# A nanobody against a PepSY-like domain

The surface covered by this nanobody is built mostly from β-strands, with exposed aromatic and aliphatic side chains among charged ones. It belongs to a beta-lactamase-inhibitor-like PepSY-like domain-containing protein from Flavisolibacter. All structures and outcomes here are predicted by a model, and none is measured.

Target sequence: MKKILLAAIVFASSFTAMADDPSQRVLDAFNKTFPNVKEVAWTENEQSFEVKFKQNEILAKVTYDKEGNILKTLRYYYEQNLPLLIFSKVKTKFADKKIFGVTEESSEGGTFYHIVLEDEKHWINITADSFGGIKVDKKFNKA

Starting nanobody: EVQLVESGGGLVQAGGSLRLSCVASGIELGFMVVAWYRQPPGNERDWVATIFLVLTRYADSVKGRFTVSRDNAKNTLYLQMNSLEPEDTATYYCWDSFSEIWGQGTLVTVSS

Co-folded model of the target and the binder:
């Protein structure tokens, strides 16, 4: 009398190892959020991953934790990419100054615009918040 | 820890050339507003050149003689100094506007 042993053993033991890979979690998060970007370059740090890329001709850097959460974003651009409220407030307060460059910083603490202004005699660093509040950080002589 | 380290300074005759380097660690210089400053002996620190993305600016005293550039792969800012004059004698510093960190400087001495 032959007994047919039906054993259905389902092991998922190896699949959790792929879900625990920090670099794969970060890569998956990046690919979901930022399709069709150019000039992608990665840097791995002790507690984080950084990716640089170009999106719509704007250079960006995103910092991820090991879980694939965004810790911080940086975007680098000129005055034409400032939100209109920020641009207007800066030009009103600093009518005689040129906007040289903008670094946009975003994190859970909010979004800040680090703006470098210039005139013939000075470099002026300011920080604007997303409500148009402006702080003068530092002023340097050009010569 | 953010650090900026300048190098490439030295003694050179008037009319000569030097290339200064500023190597960054702890940050990436490639996209930030970065600048060269110089401090002549016994004087205040003067602005020399600034670069942001592809845009550059130069002090009038160095226009046409100095060129600022960078190598993102090496995280390095450069200052190519040509047609050096004794008035260019100074300690040269790189500076990063975002972190507001200064380097330790490299001395350039231009003899007549």
């Amino acid at each position: 009398m032959k007994k047919i042993l039906l054993a259905a053993i389902v092991f998922a033991s190896s699949f959790t190892a792929m879900a625990d890979d920090p670099s794969q979690r970060v890569l998956d998060a990046f690919n979901k959020t930022f399709p069709n970007v150019k000039e992608v370059a990665w840097t791995e740090n002790e507690q984080s991953f950084e990716v640089k890329f170009k999106q719509n001709e704007i250079l960006a850097k995103v910092t991820y934790d090991k879980e694939g959460n965004i810790l911080k974003t940086l975007r680098y651009y000129y005055e034409q990419n400032l939100p209109l409220l920020i641009f207007s407030k800066v030009k009103t307060k600093f009518a005689d100054k040129k906007i040289f460059g903008v670094t946009e910083e975003s994190s859970e603490g909010g979004t800040f615009y680090h703006i470098v202004l210039e005139d013939e005699k000075h470099w002026i660093n300011i920080t604007a918040d997303s409500f148009g509040g402006i702080k003068v950080d530092k002023k340097f002589n050009k010569a | 820890e953010v650090q900026l380290v300048e190098s490439g300074g030295g003694l050179v005759q008037a009319g000569g050339s030097l290339r200064l380097s500023c190597v960054a660690s702890g940050i990436e210089l490639g996209f930030m507003v970065v600048a060269w400053y110089r401090q002549p002996p016994g004087n205040e620190r003067d602005w020399v050149a600034t670069i942001f993305l592809v845009l550059t600016r130069y002090a009038d005293s160095v226009k046409g003689r100095f060129t600022v550039s960078r190598d993102n792969a090496k995280n390095t800012l450069y200052l190519q100094m040509n047609s050096l004059e004794p008035e260019d004698t100074a300690t040269y510093y790189c500076w990063d506007s975002f972190s507001e960190i200064w380097g330790q400087g490299t001395l350039v001495t231009v003899s007549s």

Numbering runs sequentially along each chain and follows no antibody scheme. The binder's CDR1 lies near target K52 and L59, its CDR2 covers target Y76, Y78 and F100, and its CDR3 reaches target T103, H114 and F140. Each step mutates the reference, the best binder so far.

## V33->L/L55->F

Binder V33 in CDR1 rests on target F100 and V116, and L55 in CDR2 on target Y78 and F100. With both enlarged, the design is predicted to bind much more weakly.

The model finds no reliable placement for it. Crowding around target F100 is plausible, but either mutation could be responsible. The reference stays.

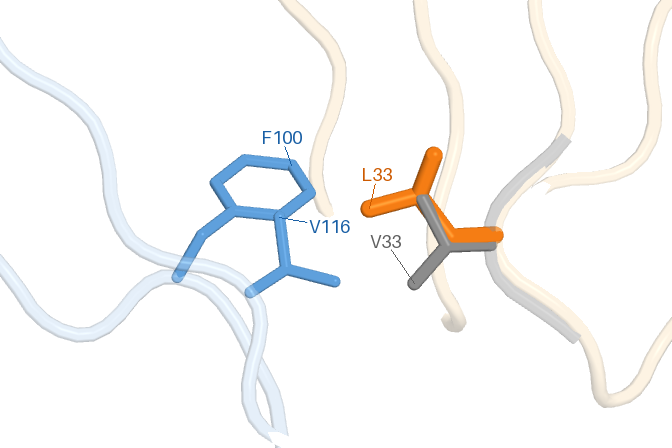
V33->L beside target F100 and V116, with the old side chain gray, the new one orange and target residues blue, as in every close-up. Throughout, dashed lines are the polar contacts of just the one model drawn; the description keeps to bonds found in a majority of the models.

## L53->V

Binder L53 in CDR2 lies against target L59, Y76 and Y78. The valine variant is predicted to bind more weakly and is set aside.

Its position on the target is uncertain. Valine is shorter and branches nearer the backbone, so it may fit this hydrophobic patch less well.

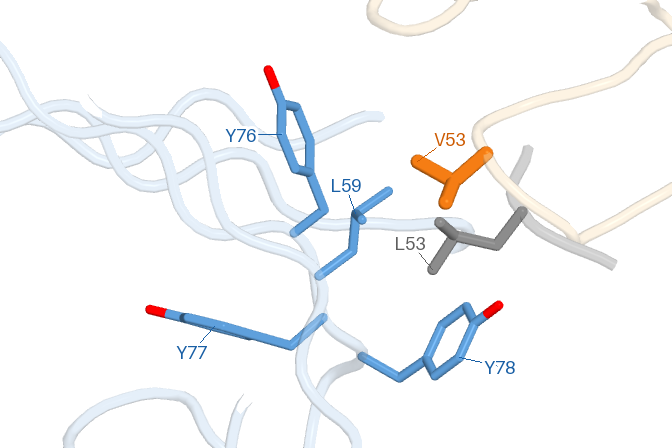
L53->V with target L59, Y76, Y77 and Y78.

## F31->I/F98->Y

Binder F31 in CDR1 touches target K52, L59 and Y76, while F98 in CDR3 meets target T103 and H114. Predicted binding is weaker, and the reference stands.

I31 keeps two partners but loses K52, and Y98 makes no lasting contact. Elsewhere, binder W47 gains a backbone hydrogen bond with target K142, and binder E100 a salt bridge with target K138. The lost packing may outweigh these gains.

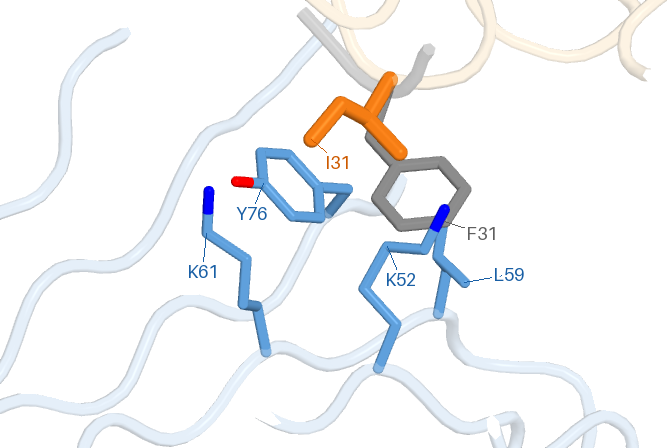
F31->I with target K52, L59, K61 and Y76.

## T50->V/L53->F

Both positions are in CDR2: binder T50 contacts target F100 and W123, and L53 sits on target L59, Y76 and Y78. The pair is predicted to bind far more weakly and is dropped.

No dependable complex emerges. Removing a hydroxyl at 50 or adding a ring at 53 could each disturb the loop's fit.

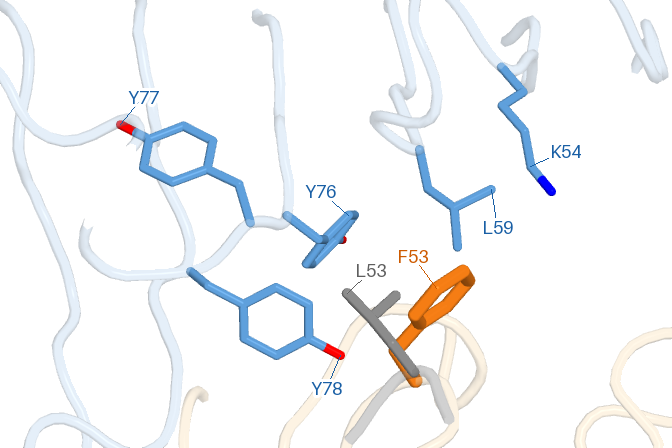
L53->F with target K54, L59, Y76, Y77 and Y78.

## L55->R

Binder L55 makes nonpolar contacts with target Y78 and F100. With arginine here, the nanobody is predicted to bind much more tightly and becomes the reference.

R55 keeps both contacts, forms a salt bridge with target E79 and hydrogen-bonds to the backbone of target I99 and F100. The backbones of binder residues 52, 54 and 55 also gain hydrogen bonds to target Y78. Arginine probably suits the site because its long stem packs against the rings while its charged tip reaches polar partners.

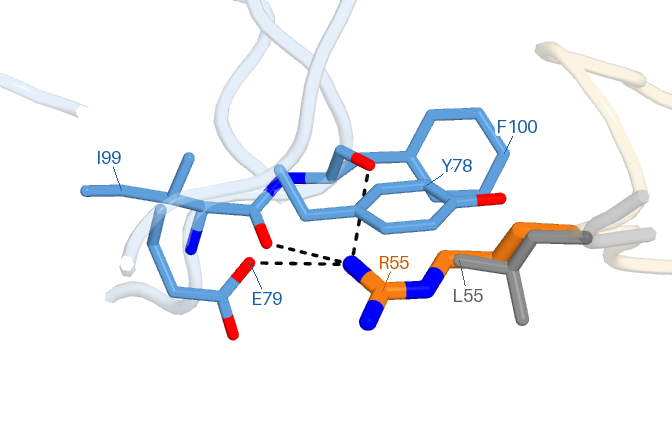
L55->R with target Y78, E79, I99 and F100.

## F31->L/F52->R

Binder F31 covers target K52, L59 and Y76. Binder F52 in CDR2 nestles among target Y76, Y78, F100 and G101, with a backbone hydrogen bond to Y78. This variant is predicted to bind more weakly, so it is not kept.

L31 loses target K52. R52 hydrogen-bonds to target T103 and the backbone of Y77 and V102, but leaves both Y76 and Y78. New polar bonds may not repay the lost aromatic packing, though the two mutations cannot be separated.

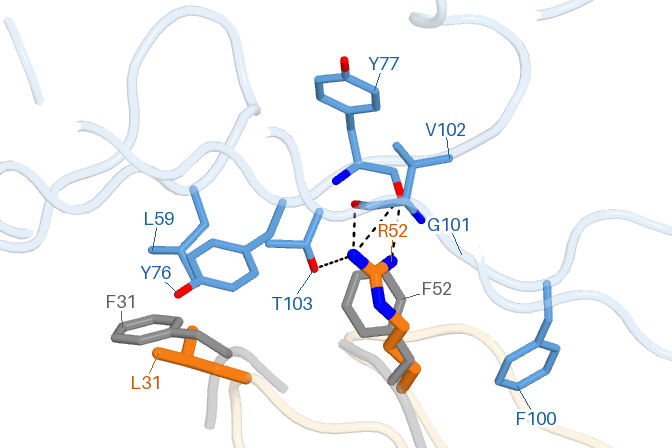
F52->R and F31->L with target L59, Y76, Y77, F100, G101, V102 and T103.

## F98->E

Binder F98 leans on target T103 and H114. Glutamate leaves predicted binding about the same, and the reference is retained.

E98 has no stable partner, and binder V33 slips away from target F100 and V116. The ring at 98 apparently contributes little.

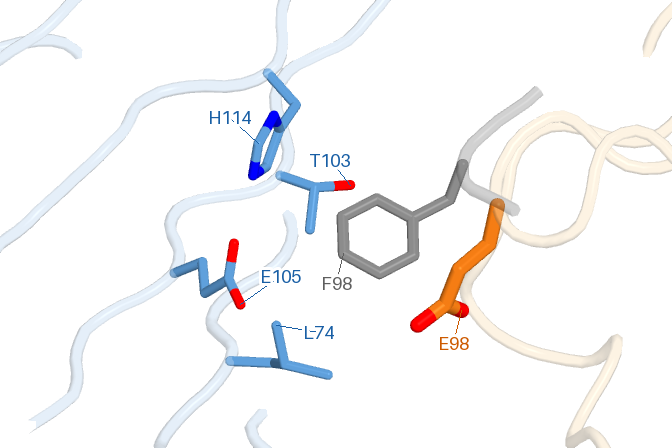
F98->E with target L74, T103, E105 and H114.

## F98->L/E100->Q

In CDR3, binder F98 contacts target T103 and H114, and binder E100 only grazes target K138. The double mutant is predicted to bind about as tightly as the reference, which stays.

L98 holds on to target H114, while Q100 brushes target N125 and K138. Both positions seem peripheral in this design.

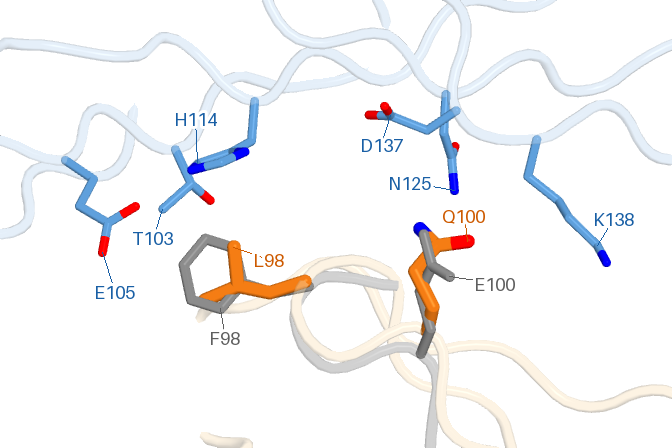
F98->L and E100->Q with target T103, E105, H114, N125, D137 and K138.

## F31->Y/V54->E

Binder F31 spans target K52, L59 and Y76, and V54 in CDR2 bonds to target Y78 through its backbone. The new design is predicted to bind more tightly, and both mutations carry forward.

Y31 and E54 preserve those contacts. Binder L53 gains target Y77, while binder F52 loses its hydrogen bond to target Y78. These small shifts do not clearly explain the gain.

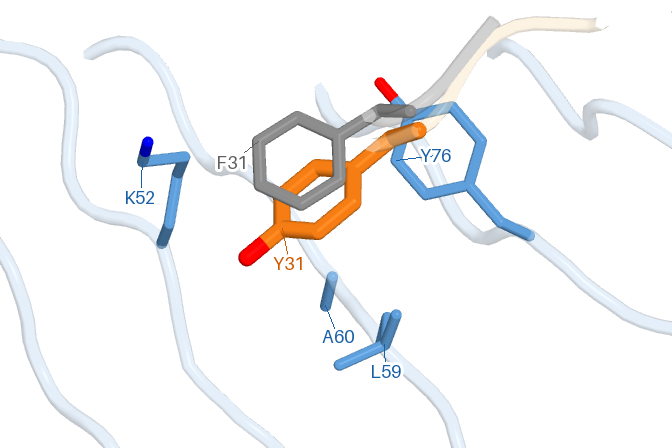
F31->Y with target K52, L59, A60 and Y76.

## I51->W/R57->F

In CDR2, binder I51 hardly reaches target F100. R57 lies along target F100, E118 and W123 and forms a salt bridge with E118. With two aromatic replacements, predicted binding is much weaker, and the reference holds.

The model cannot place this variant with confidence. Phenylalanine cannot make the salt bridge, and a bulky tryptophan may distort the loop; either could matter.

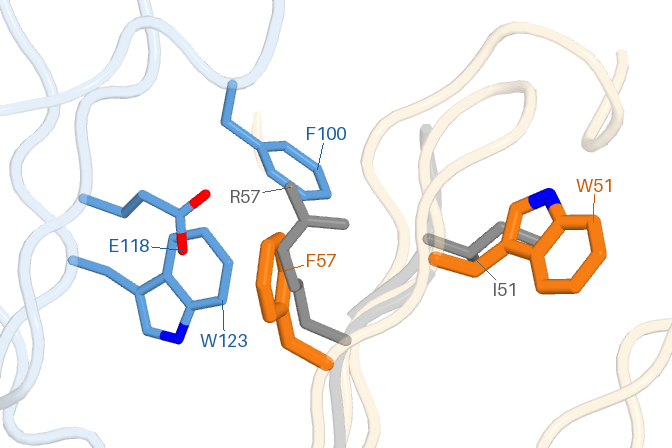
R57->F and I51->W with target F100, E118 and W123.

## G30->I/S97->L

Binder G30 in CDR1 has no consistent contact, and S97 in CDR3 just skims target V116 and N125. Together the mutations are predicted to tighten binding, and this design becomes the reference.

I30 now packs against target L59, and L97 against target W123. Binder Y31 adds target K61, and framework residues Y37 and W47 hydrogen-bond to the backbone of target N141 and K142, respectively. Covering more hydrophobic surface probably helps, although neither mutation is tested alone.

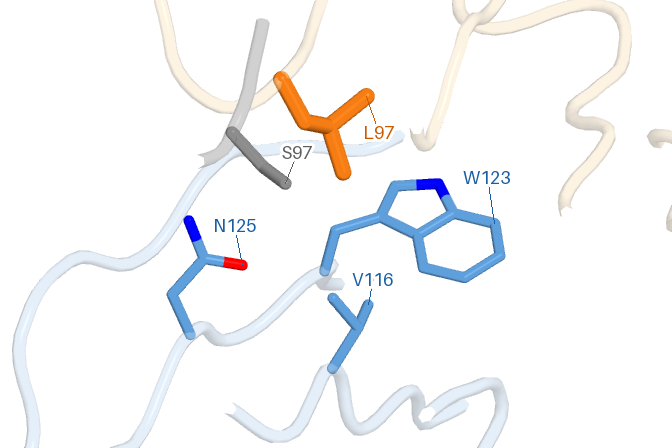
S97->L with target V116, W123 and N125.

## E54->I/L97->E

Binder E54 offers a backbone hydrogen bond to target Y78, and L97 rests on target W123. The variant is predicted to bind more weakly and is discarded.

I54 keeps the backbone bond. E97 leaves W123 and hydrogen-bonds to target N125, while binder V33, Y37 and E100 each lose a contact. Trading hydrophobic packing for a partly buried charge may be costly, but position 54 could contribute too.

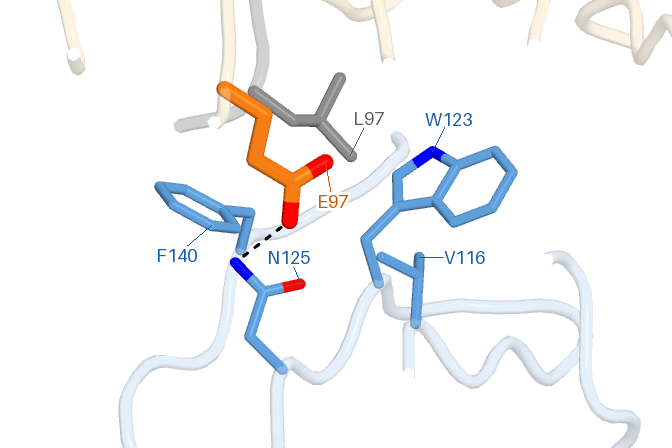
L97->E with target V116, W123, N125 and F140.

## E28->N/R55->P

Binder E28 in CDR1 forms a salt bridge with target K52, and R55 engages target Y78, E79, I99 and F100. Replacing both is predicted to make binding far weaker, so the reference remains.

No convincing binding mode is found. The mutations remove two salt bridges, and proline also lacks a backbone NH and restricts the loop's shape. Any of these could contribute.

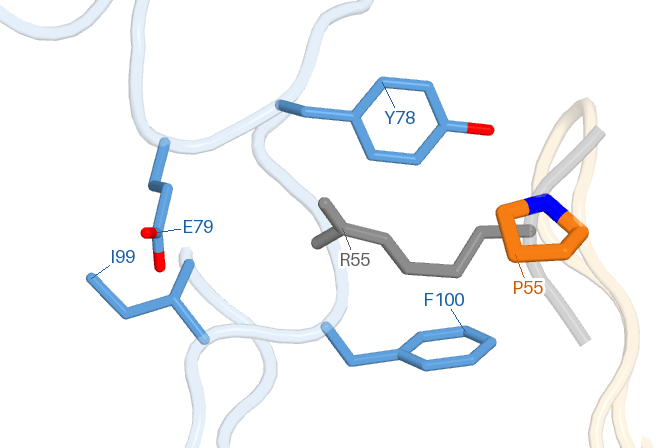
R55->P with target Y78, E79, I99 and F100.

## F52->E/L97->V

Binder F52 sits among target Y76, Y78, F100 and G101, and L97 touches target W123. This design is predicted to bind much more weakly and is not adopted.

E52 makes a backbone hydrogen bond to target Y78 but no longer packs on either tyrosine. V97 loses W123 and bonds through its backbone to target N125. Binder Y31 and L53 each lose a contact as well. Again, hydrogen bonds seem a poor exchange for packing against aromatic rings.

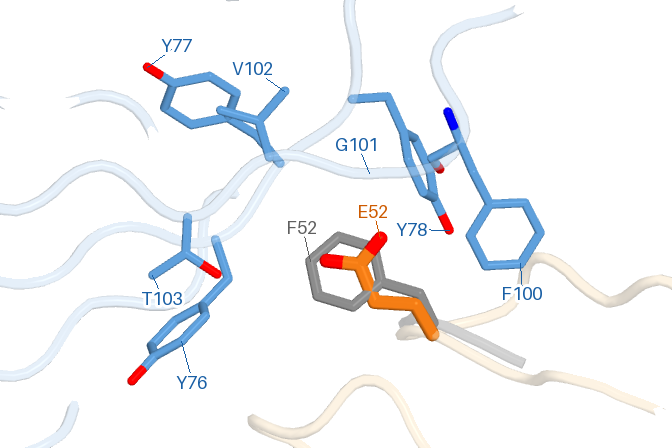
F52->E with target Y76, Y77, Y78, F100, G101, V102 and T103.

## R57->K/F98->V

Binder R57 pairs with target E118 and touches target F100 and W123. In the current reference, binder F98 lies on target V116 and N125. Predicted binding is essentially unchanged, and the reference is kept.

K57 preserves the salt bridge and the F100 contact, but loses W123 and approaches the like-charged target K98. V98 has no steady partner, while binder L97 gains target F140. A long, positive side chain may be the main requirement at 57.

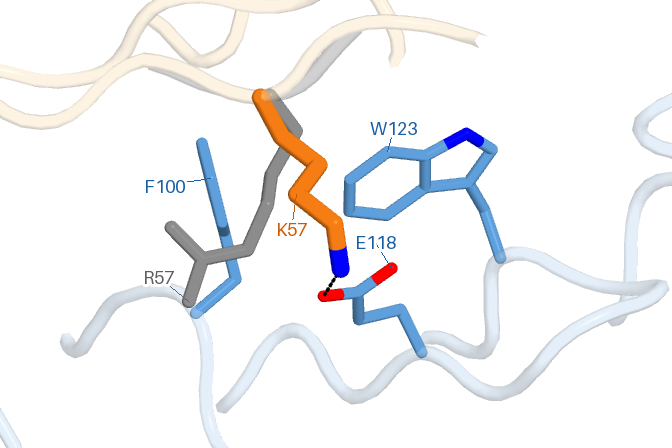
R57->K with target F100, E118 and W123.

## L53->F/T56->Y

In CDR2, binder L53 now packs against target Y76, Y77 and Y78, and T56 only brushes target F100. The model predicts much weaker binding, and the reference stays.

F53 touches target L59 and Y78 but loses Y76 and Y77, and Y56 still scarcely meets F100. Both designs with F53 fare badly, suggesting that the ring fits poorly, though each carries a second mutation.

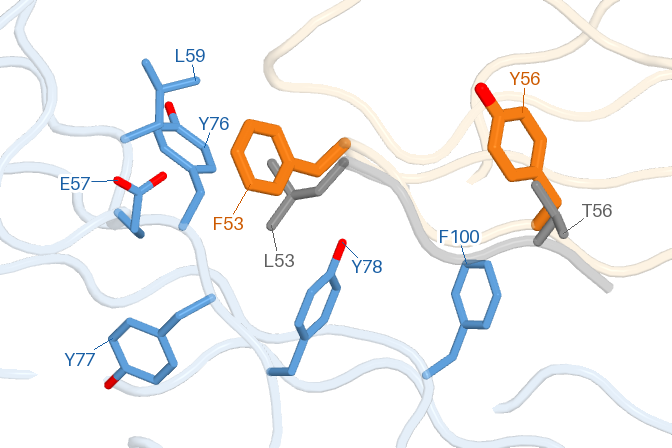
L53->F and T56->Y with target E57, L59, Y76, Y77, Y78 and F100.

## The final design

The best design carries G30->I/F31->Y/V54->E/L55->R/S97->L. It has a confidently modelled interface and is predicted to bind much more tightly than the starting nanobody.

Final sequence: EVQLVESGGGLVQAGGSLRLSCVASGIELIYMVVAWYRQPPGNERDWVATIFLERTRYADSVKGRFTVSRDNAKNTLYLQMNSLEPEDTATYYCWDLFSEIWGQGTLVTVSS

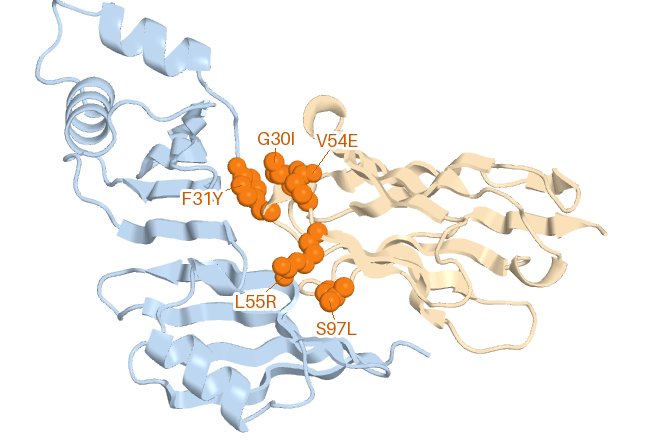
The whole final complex, with the target pale blue, the binder pale orange and side chains that differ from the start as orange spheres.

## What the target wants

The predictions favor a CDR2 fitted closely around target Y76, Y78 and F100, with phenylalanine at binder position 52 and leucine at 53. Arginine at 55, which reaches target E79 and the nearby backbone, gives the only gain traced to a single mutation. At 57, either arginine or lysine can pair with target E118.

Around this core, the favored designs have an aromatic ring at binder position 31 against target K52, and hydrophobic side chains at 30 and 97 over target L59 and W123. These preferences are less certain because they come from paired mutations. Position 98 tolerates several side chains.

The predictions disfavor shortening L53. With the same caution about pairs, they also argue against a charge at 52 or 97, proline at 55, and new aromatic bulk in CDR2.